The target, the bacterial tRNA threonylcarbamoyladenosine biosynthesis protein TsaE, posed a problem of mixed chemistry. Its site combined a strand edge and exposed hydrophobic side chains with acids and arginines, so a binder had to pair backbones, cover greasy patches and accommodate both kinds of charge.

Target sequence: MTPFPRQHILPDEAGTMRLGAALAKGARGGDVLCLYGDLGAGKSVLARAYIRALCGADTEVPSPTFTLMQYYEAPKFDIIHADLYRLETLEEIIEIGLEERFDDALTLIEWPQRLGALLPAARLDISLTIDNDGSRLVRLVPHGQSWEGRCEHQ

Starting minibinder, 94 residues: MKKKPKVKTTVIEFPKDPDEYTIEEVREALEEFAEENDIKLLSLKIKKIKLKDPEDGKKKDRYLIILKYKDKNGKIKVLDPEKNGLAKVFGLDR

Predicted complex (target, then binder):
């Protein structure tokens, strides 16, 4: 696989969807993707496109309004999508059991700041920001041996 | 894809005030929903915890529902609080 560029400038939401789908082509069980960015920056858009690329274009991805963690079945592994915004303590995070699946599922985490000490050393950090002209800047920062060679050198 | 159902884990918030419903009432409603939809509940935990409210940032008492289940007939692949019969259980169908 060709390494992914670490920086992407996306003109609109459709660009974010295309990036999510492109990233999904390299997906492996045990991957942890940590999505950073303010409300409205496109974290859920990217996550939904990622999930649909692996699970099918018509896959239902619930609104985060009442869903904190959802399971999806992909051909080679399970996918866990979690939004931790509403949780504040490590005890609350342990209660939902998210960390129990880090070794075997592919995990997409919004608001990963809540993880504290549970943040896996091997992960991809994905930061989304909206620029002054409404475009999105996405930065990828890989961590750990399992990510070696998967992103371009900086 | 003709596979055996896998164990799924979903964590959702019950959107109504815990002062209006007991945990047993919520559990019974979810068990009835599961039976009506051919969902095998392996574990159903309902805990009252404080969750940050997105509107004002304050922590409020809420029931958090942690489900482990199998969808035996494949009709409900994803448990969505706003869809299927679950919206009625949650009072969100309006």
């Amino acid at each position: 696989m060709t390494p992914f560029p670490r920086q992407h400038i996306l003109p609109d939401e459709a660009g974010t969807m295309r990036l999510g789908a492109a990233l999904a082509k390299g997906a492996r069980g045990g991957d942890v993707l940590c999505l950073y960015g303010d409300l409205g920056a496109g974290k859920s858009v990217l996550a939904r496109a990622y999930i649909r690329a692996l699970c099918g274009a018509d896959t239902e991805v619930p609104s985060p309004t009442f869903t904190l963690m959802q399971y999806y079945e992909a051909p080679k592994f399970d996918i866990i999508h979690a939004d931790l915004y509403r949780l504040e303590t490590l005890e609350e995070i342990i209660e939902i059991g998210l960390e129990e699946r880090f070794d075997d599922a592919l995990t997409l985490i919004e608001w990963p700041q809540r993880l504290g000490a549970l943040l896996p050393a091997a992960r991809l950090d994905i930061s989304l920001t909206i620029d002054n002209d409404g475009s999105r800047l996405v930065r990828l920062v890989p961590h750990g041996q399992s990510w070696e060679g998967r992103c371009e050198h900086q | 894809m003709k596979k055996k159902p896998k164990v799924k884990t979903t964590v959702i918030e019950f959107p109504k005030d815990p002062d209006e419903y007991t945990i047993e009432e919520v559990r019974e409603a979810l068990e009835e929903f599961a039976e009506e939809n051919d969902i095998k509940l392996l574990s159903l935990k309902i805990k009252k915890i404080k969750l940050k409210d997105p509107e004002d940032g304050k922590k409020k008492d809420r029931y958090l529902i942690i489900l482990k289940y199998k969808d035996k007939n494949g009709k409900i692949k994803v448990l969505d609080p706003e869809k299927n019969g679950l919206a009625k259980v949650f009072g969100l169908d309006r």

The binder's first strand ran along the target's F66 to Y71, its second strand met the target's loop around R86, and a later loop lay across the target's E60, P62 and F66. Each candidate carried one or more swaps in the binder and was compared with the parent sequence, the best design up to that point. Every structure and every gain, loss or tie described here was computed, not measured.

## Candidate 1: K52M

K52M, in the binder's second strand, scored level with the parent sequence. The lysine had touched the target's Y85 and R86, pairing backbones with R86, but it sat near the like charge of the target's R114. Methionine removed that charge and kept the Y85 contact and a hydrogen bond to R86, yet lost the backbone pairing. The relief and the loss may have cancelled.

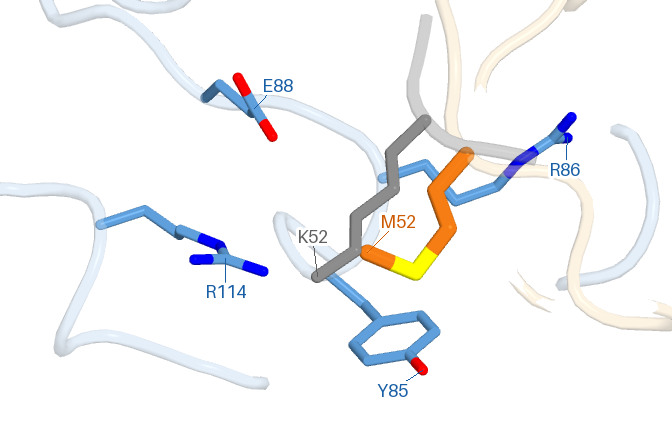
K52M near the target's Y85, R86, E88 and R114, with the old side chain in gray, the new one in orange and target residues in blue. In every panel, a dashed line is a polar contact in that particular model; only those that persist from model to model count as bonds in the text.

## Candidate 2: K52E, V78E, D80N

Together, K52E, V78E and D80N underperformed badly in silico. The binder's E52 hydrogen-bonded to the target's Y85 but no longer paired backbones with R86. In the binder's loop, V78 had nestled among the target's P62, Q70 and Y72, whereas glutamate reached only Y72. N80 removed a charge near the target's E60. Putting an acid in the valine's snug seat was a plausible cost, though no swap could be blamed individually.

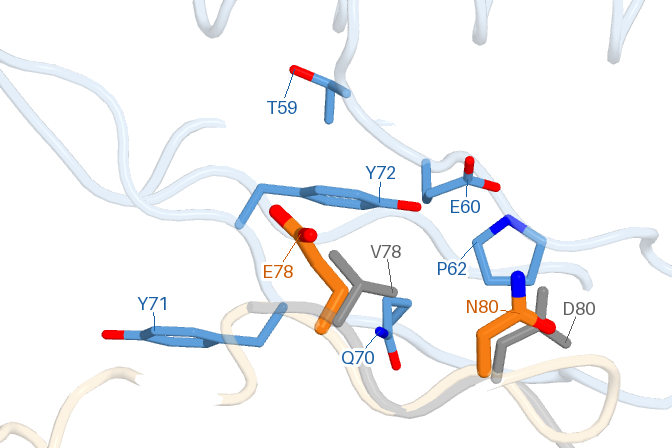
V78E and D80N beside the target's E60, P62, Q70 and Y72.

## Candidate 3: K52Y

With K52Y, the candidate scored above the parent sequence and replaced it. Tyrosine kept the backbone pairing with the target's R86, shed the positive charge near R114, and spread against R86, L87, E88 and R114. An aromatic ring can lie along the hydrocarbon stems of charged residues, and this wider coverage probably explained the gain. The binder's I66 also reached the target's I96, but it had done so in both earlier candidates too.

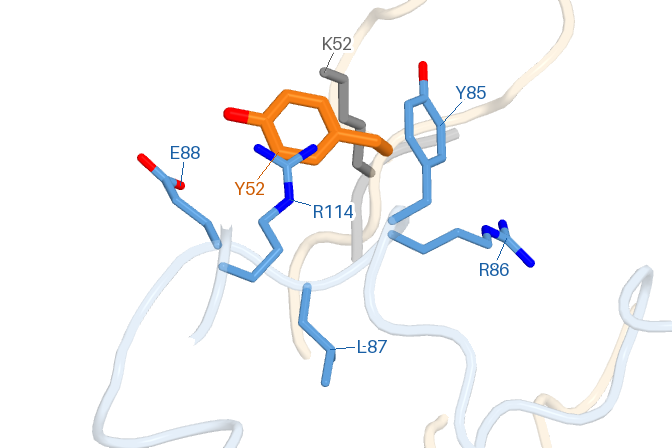
K52Y among the target's Y85, R86, L87, E88 and R114.

## Candidate 4: K8M, L79V, D80P

The combination of K8M, L79V and D80P was expected to hurt substantially. The binder's M8 touched the target's Y71, as lysine had. In the binder's loop, however, position 79 lost its backbone hydrogen bond to the target's Q70, position 80 left E60 and P62, and neighboring residues lost contacts too. Proline and a β-branched valine both restrict the backbone, so the pair may have bent this loop away from the target.

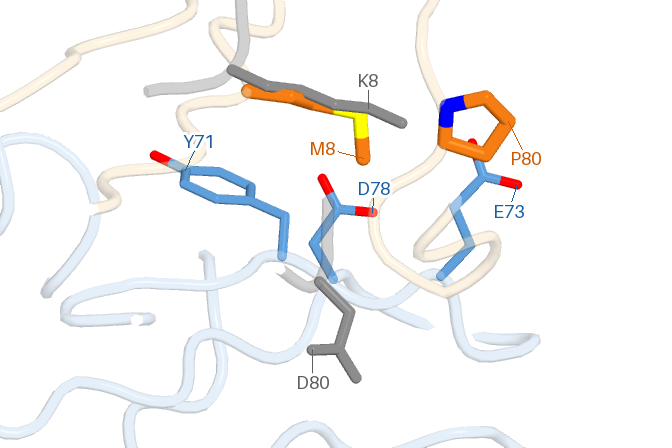
D80P and K8M, with the old binder laid onto the new pose and the target's Y71, E73 and D78 drawn.

## Candidate 5: Y52F, E82L, K83R

Y52F, E82L and K83R jointly scored below the parent sequence. The loop swaps preserved their contacts: the binder's L82 still touched the target's F66, and R83 still formed a salt bridge with E60. The binder's F52, lacking the hydroxyl, lay against the target's Y85 and R86 and gave up L87, E88, R114 and the backbone pairing. That made position 52 the likeliest cause, although it was not tested alone.

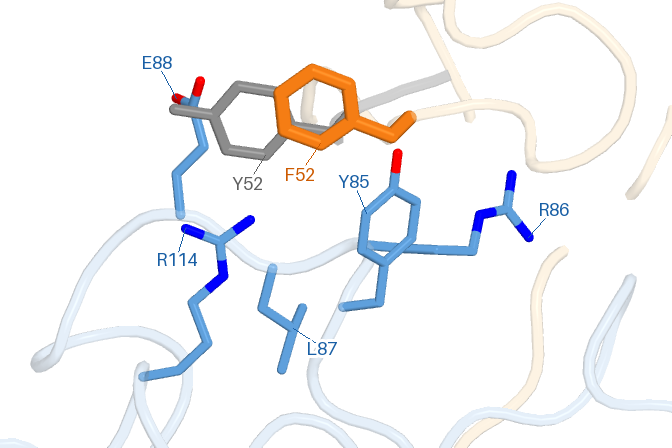
Y52F with the target's Y85, R86, L87, E88 and R114.

## Candidate 6: L51Y

The single swap L51Y, in the second strand, underperformed in silico. Tyrosine touched the target's R86 just as leucine had, but the binder's neighboring Y52 lost both its hydrogen bonding and its side-chain contact with that arginine. The bulkier ring apparently disturbed the fit next door while adding nothing of its own.

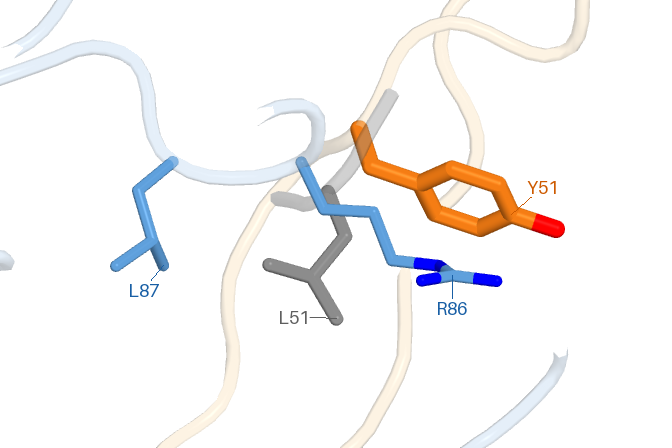
L51Y next to the target's R86 and L87.

## Candidate 7: E13M

E13M, in the first strand, outperformed the parent sequence in silico and was carried forward. The glutamate had formed a salt bridge with the target's R86. Methionine gave that up, kept the backbone hydrogen bonding to the target's F66, and rested against both F66 and R86. The binder's R62 also ceased to sit near the like charge of R86. Burying a charge costs hydration, so a flexible nonpolar chain may have suited this spot better than an ion pair.

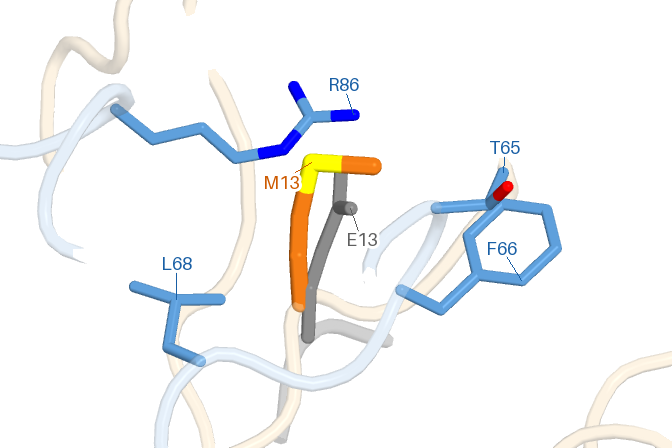
E13M with the target's T65, F66, L68 and R86.

## Candidate 8: K6Q, P15L, D80E

A candidate bearing K6Q, P15L and D80E scored far below the parent sequence. The binder's K6 had bridged to the target's D78 and touched Y71 and E73, while glutamine only grazed E73. The binder's L15 still met the target's F66, but M13 lost its side-chain contact there, and E80 remained close to the like charge of the target's E60. Losing the salt bridge or the proline's rigidity could have mattered, but the effects could not be separated.

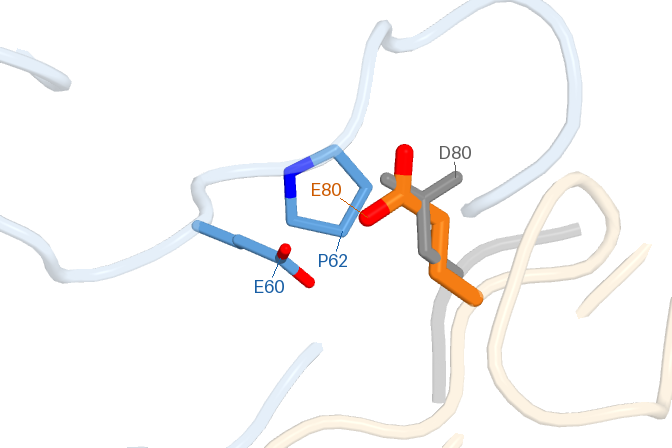
D80E near the target's E60 and P62.

## Candidate 9: P54R

P54R, in the loop after the second strand, was expected neither to help nor to hurt. Like proline, arginine touched the target's Y85 and R86, and it added a salt bridge to D83 and a hydrogen bond to the backbone of P64. It also brought positive charge close to R86, which, along with greater flexibility, may have offset those additions.

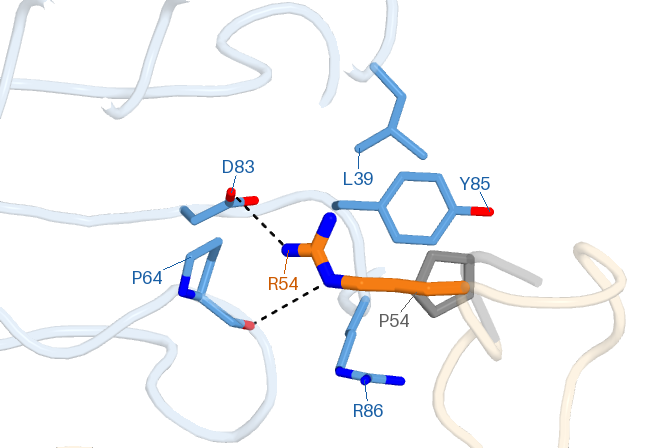
P54R among the target's L39, P64, D83, Y85 and R86.

## Candidate 10: I12L

In silico, I12L tied with the parent sequence, which stayed in place. This first-strand isoleucine had only brushed the target's F66 and L68, and leucine settled against T67 instead. Trading one light contact for another evidently mattered little.

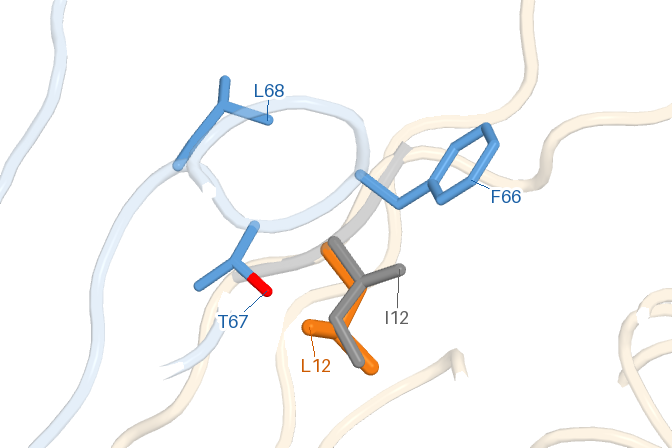
I12L alongside the target's F66, T67 and L68.

## Candidate 11: Y52R, P54Y, D80N

Combining Y52R, P54Y and D80N left the predicted standing essentially unchanged. The binder's R52 kept the backbone pairing with the target's R86 and bridged to E88, but lost L87 and put a charge near R114. The binder's Y54 reached the target's L39 and hydrogen-bonded to D83, while N80 exchanged a like-charge encounter with E60 for a hydrogen bond. This tie suggested that D80N alone had not caused the second candidate's drop.

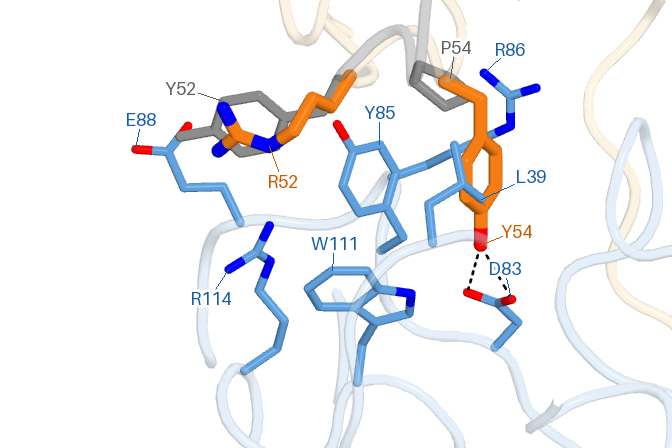
Y52R and P54Y with the target's L39, D83, Y85, R86, E88 and R114.

## Candidate 12: L51D

L51D was expected to hurt, and by a large margin. Aspartate replaced leucine's nonpolar contact with the target's R86 by a salt bridge. Meanwhile the binder's Y52 lost its backbone hydrogen bonding to R86, M13 slipped off the target's F66, and the binder's R62 again neighbored R86. Both replacements for L51 had thus broken the adjacent backbone pairing, suggesting that leucine helped hold this region in register.

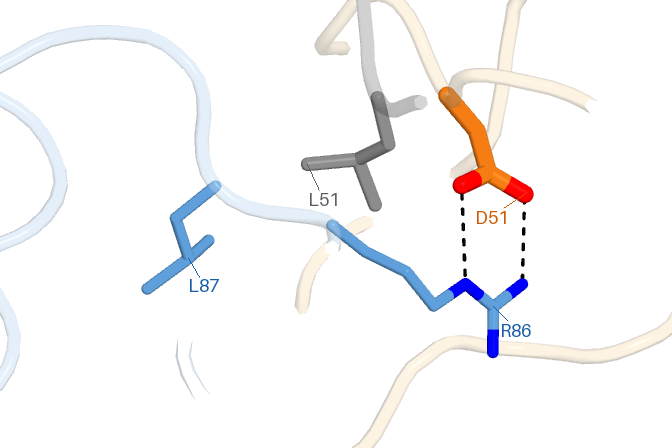
L51D beside the target's R86 and L87.

## Candidate 13: P54R, L67I, G85P

The trio P54R, L67I and G85P scored above the parent sequence and became the new one. The binder's R54 again engaged the target's D83, Y85, R86 and the P64 backbone. Neither the binder's I67, in the third strand, nor its P85, in the second helix, touched the target steadily. Since P54R alone had tied, the contacts did not explain the gain. The other swaps may have stiffened the binder, perhaps acting together with the arginine.

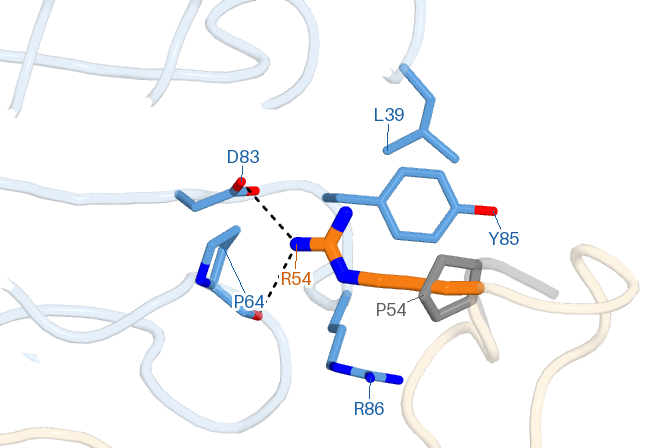
P54R with the target's L39, P64, D83, Y85 and R86.

## Candidate 14: Y52R

Tried alone, Y52R scored on a par with the parent sequence, and tyrosine stayed. Arginine preserved the backbone pairing with the target's R86 and traded tyrosine's broad coverage for a salt bridge to E88, at the price of charge near R114. Either residue seemed to serve, perhaps because both reached E88 while keeping the backbone in place.

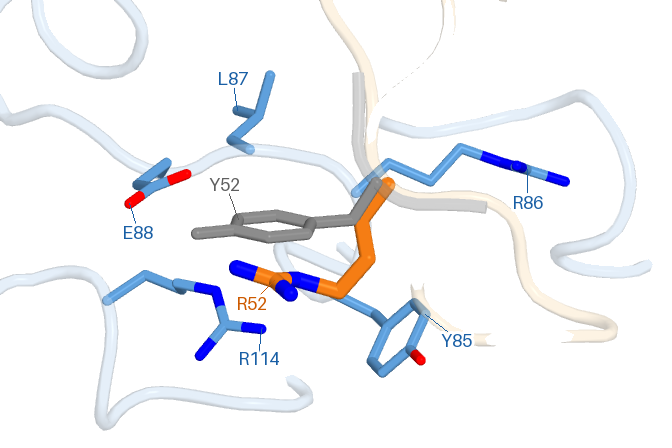
Y52R among the target's Y85, R86, L87, E88 and R114.

## Candidate 15: E32K

The charge reversal E32K had no appreciable computed effect. This position in the binder's first helix made no lasting contact with the target as either glutamate or lysine, which fitted the result.

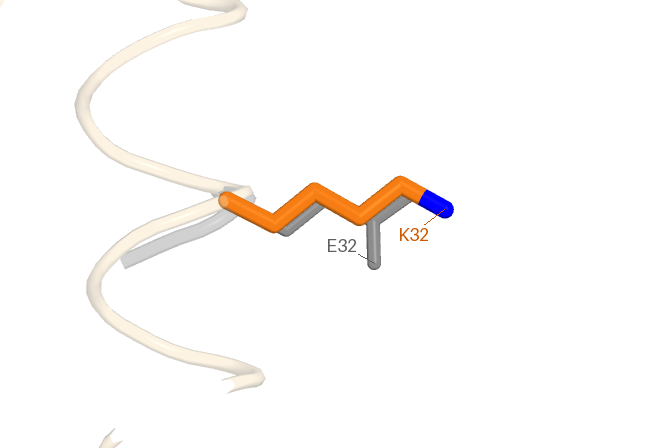
E32K, with no target residue close enough to be drawn.

## Candidate 16: I12L, K59L, D80N

With I12L, K59L and D80N, the candidate matched the parent sequence in silico. The binder's residue 12 shifted from the target's F66 to T67. Its L59, in the third strand, still touched the target's E88 but could not form a salt bridge, and N80 again hydrogen-bonded to the target's E60. These exchanges were either individually minor or balanced each other.

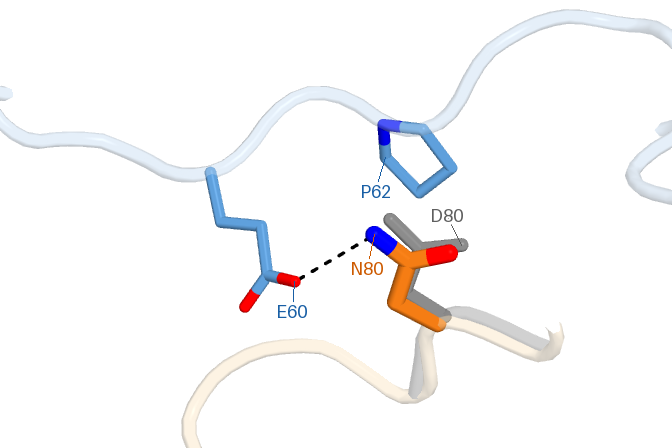
D80N near the target's E60 and P62.

## Candidate 17: K59L

K59L by itself also scored about even. Leucine kept lysine's contact with the target's E88 without the ion pair. Elsewhere, the binder's I49 and L51 reached the target's E92 and L87, while its L64 left L68. The salt bridge appeared dispensable, as solvent-exposed ones often are.

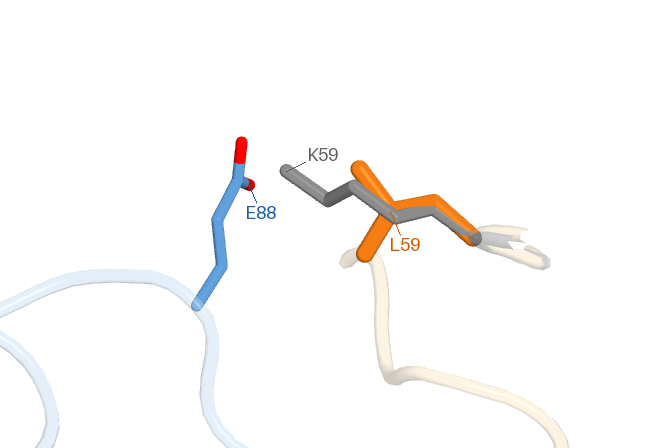
K59L beside the target's E88.

## Candidate 18: R94N

R94N neither outperformed nor underperformed the parent sequence in silico. The binder's C-terminal residue had no steady contact with the target before or after, and the swap was not kept.

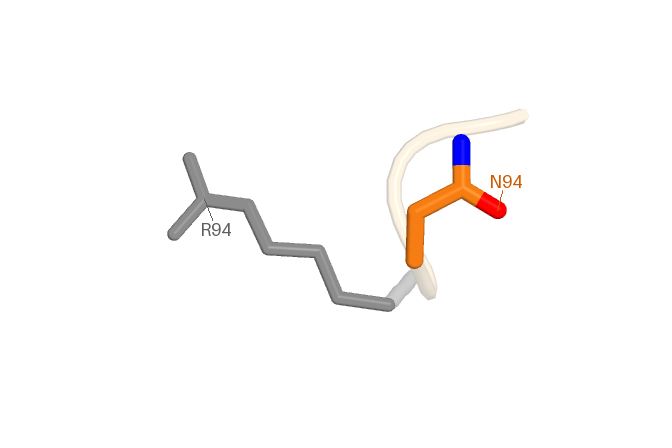
R94N, with no target residue near enough to be shown.

## What the predictions favor

Candidate 13 was the best overall. It carried E13M, K52Y, P54R, L67I and G85P, scored far above the starting design, and had a confidently predicted interface.

Final sequence: MKKKPKVKTTVIMFPKDPDEYTIEEVREALEEFAEENDIKLLSLKIKKIKLYDREDGKKKDRYLIIIKYKDKNGKIKVLDPEKNPLAKVFGLDR

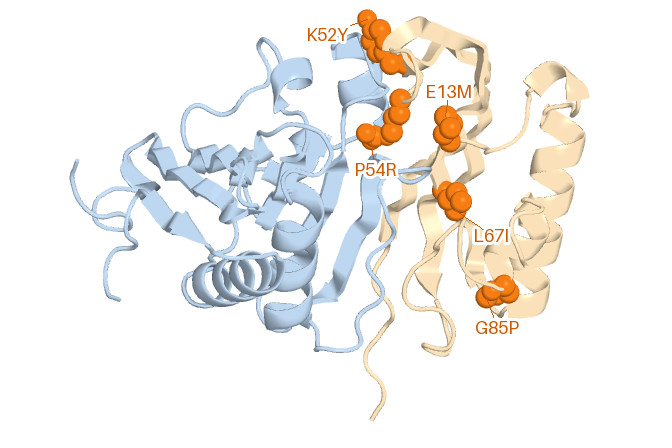
The whole final complex, with the target in pale blue, the binder in pale orange and the side chains that differ from the start as orange spheres.

The predictions favored a binder anchored by backbone hydrogen bonds, from its residues 9, 11 and 13 to the target's F66 to Y71 stretch, and from residue 52 to the target's R86. Around R86, they favored methionine over glutamate at binder position 13, leucine at 51, and a large side chain able to reach the target's E88 at 52, either tyrosine or arginine. Arginine at 54 fitted beside the target's D83 but brought no predicted gain alone.

The modelled interface also rested on the binder's V11 against the target's L68, M69 and I96, its P15, P81 and L92 around F66, and its V78 against P62, Q70 and Y72. Binder positions 12, 32, 59 and 94 tolerated the swaps tried, and asparagine was acceptable at 80.

The clearest things to avoid were an acid or an aromatic ring at binder position 51. Less certainly, because the swaps came in groups, the predictions argued against charging V78, constraining residues 79 and 80, or replacing K6 and P15. Overall, they favored intact backbone pairing and close nonpolar coverage over extra salt bridges.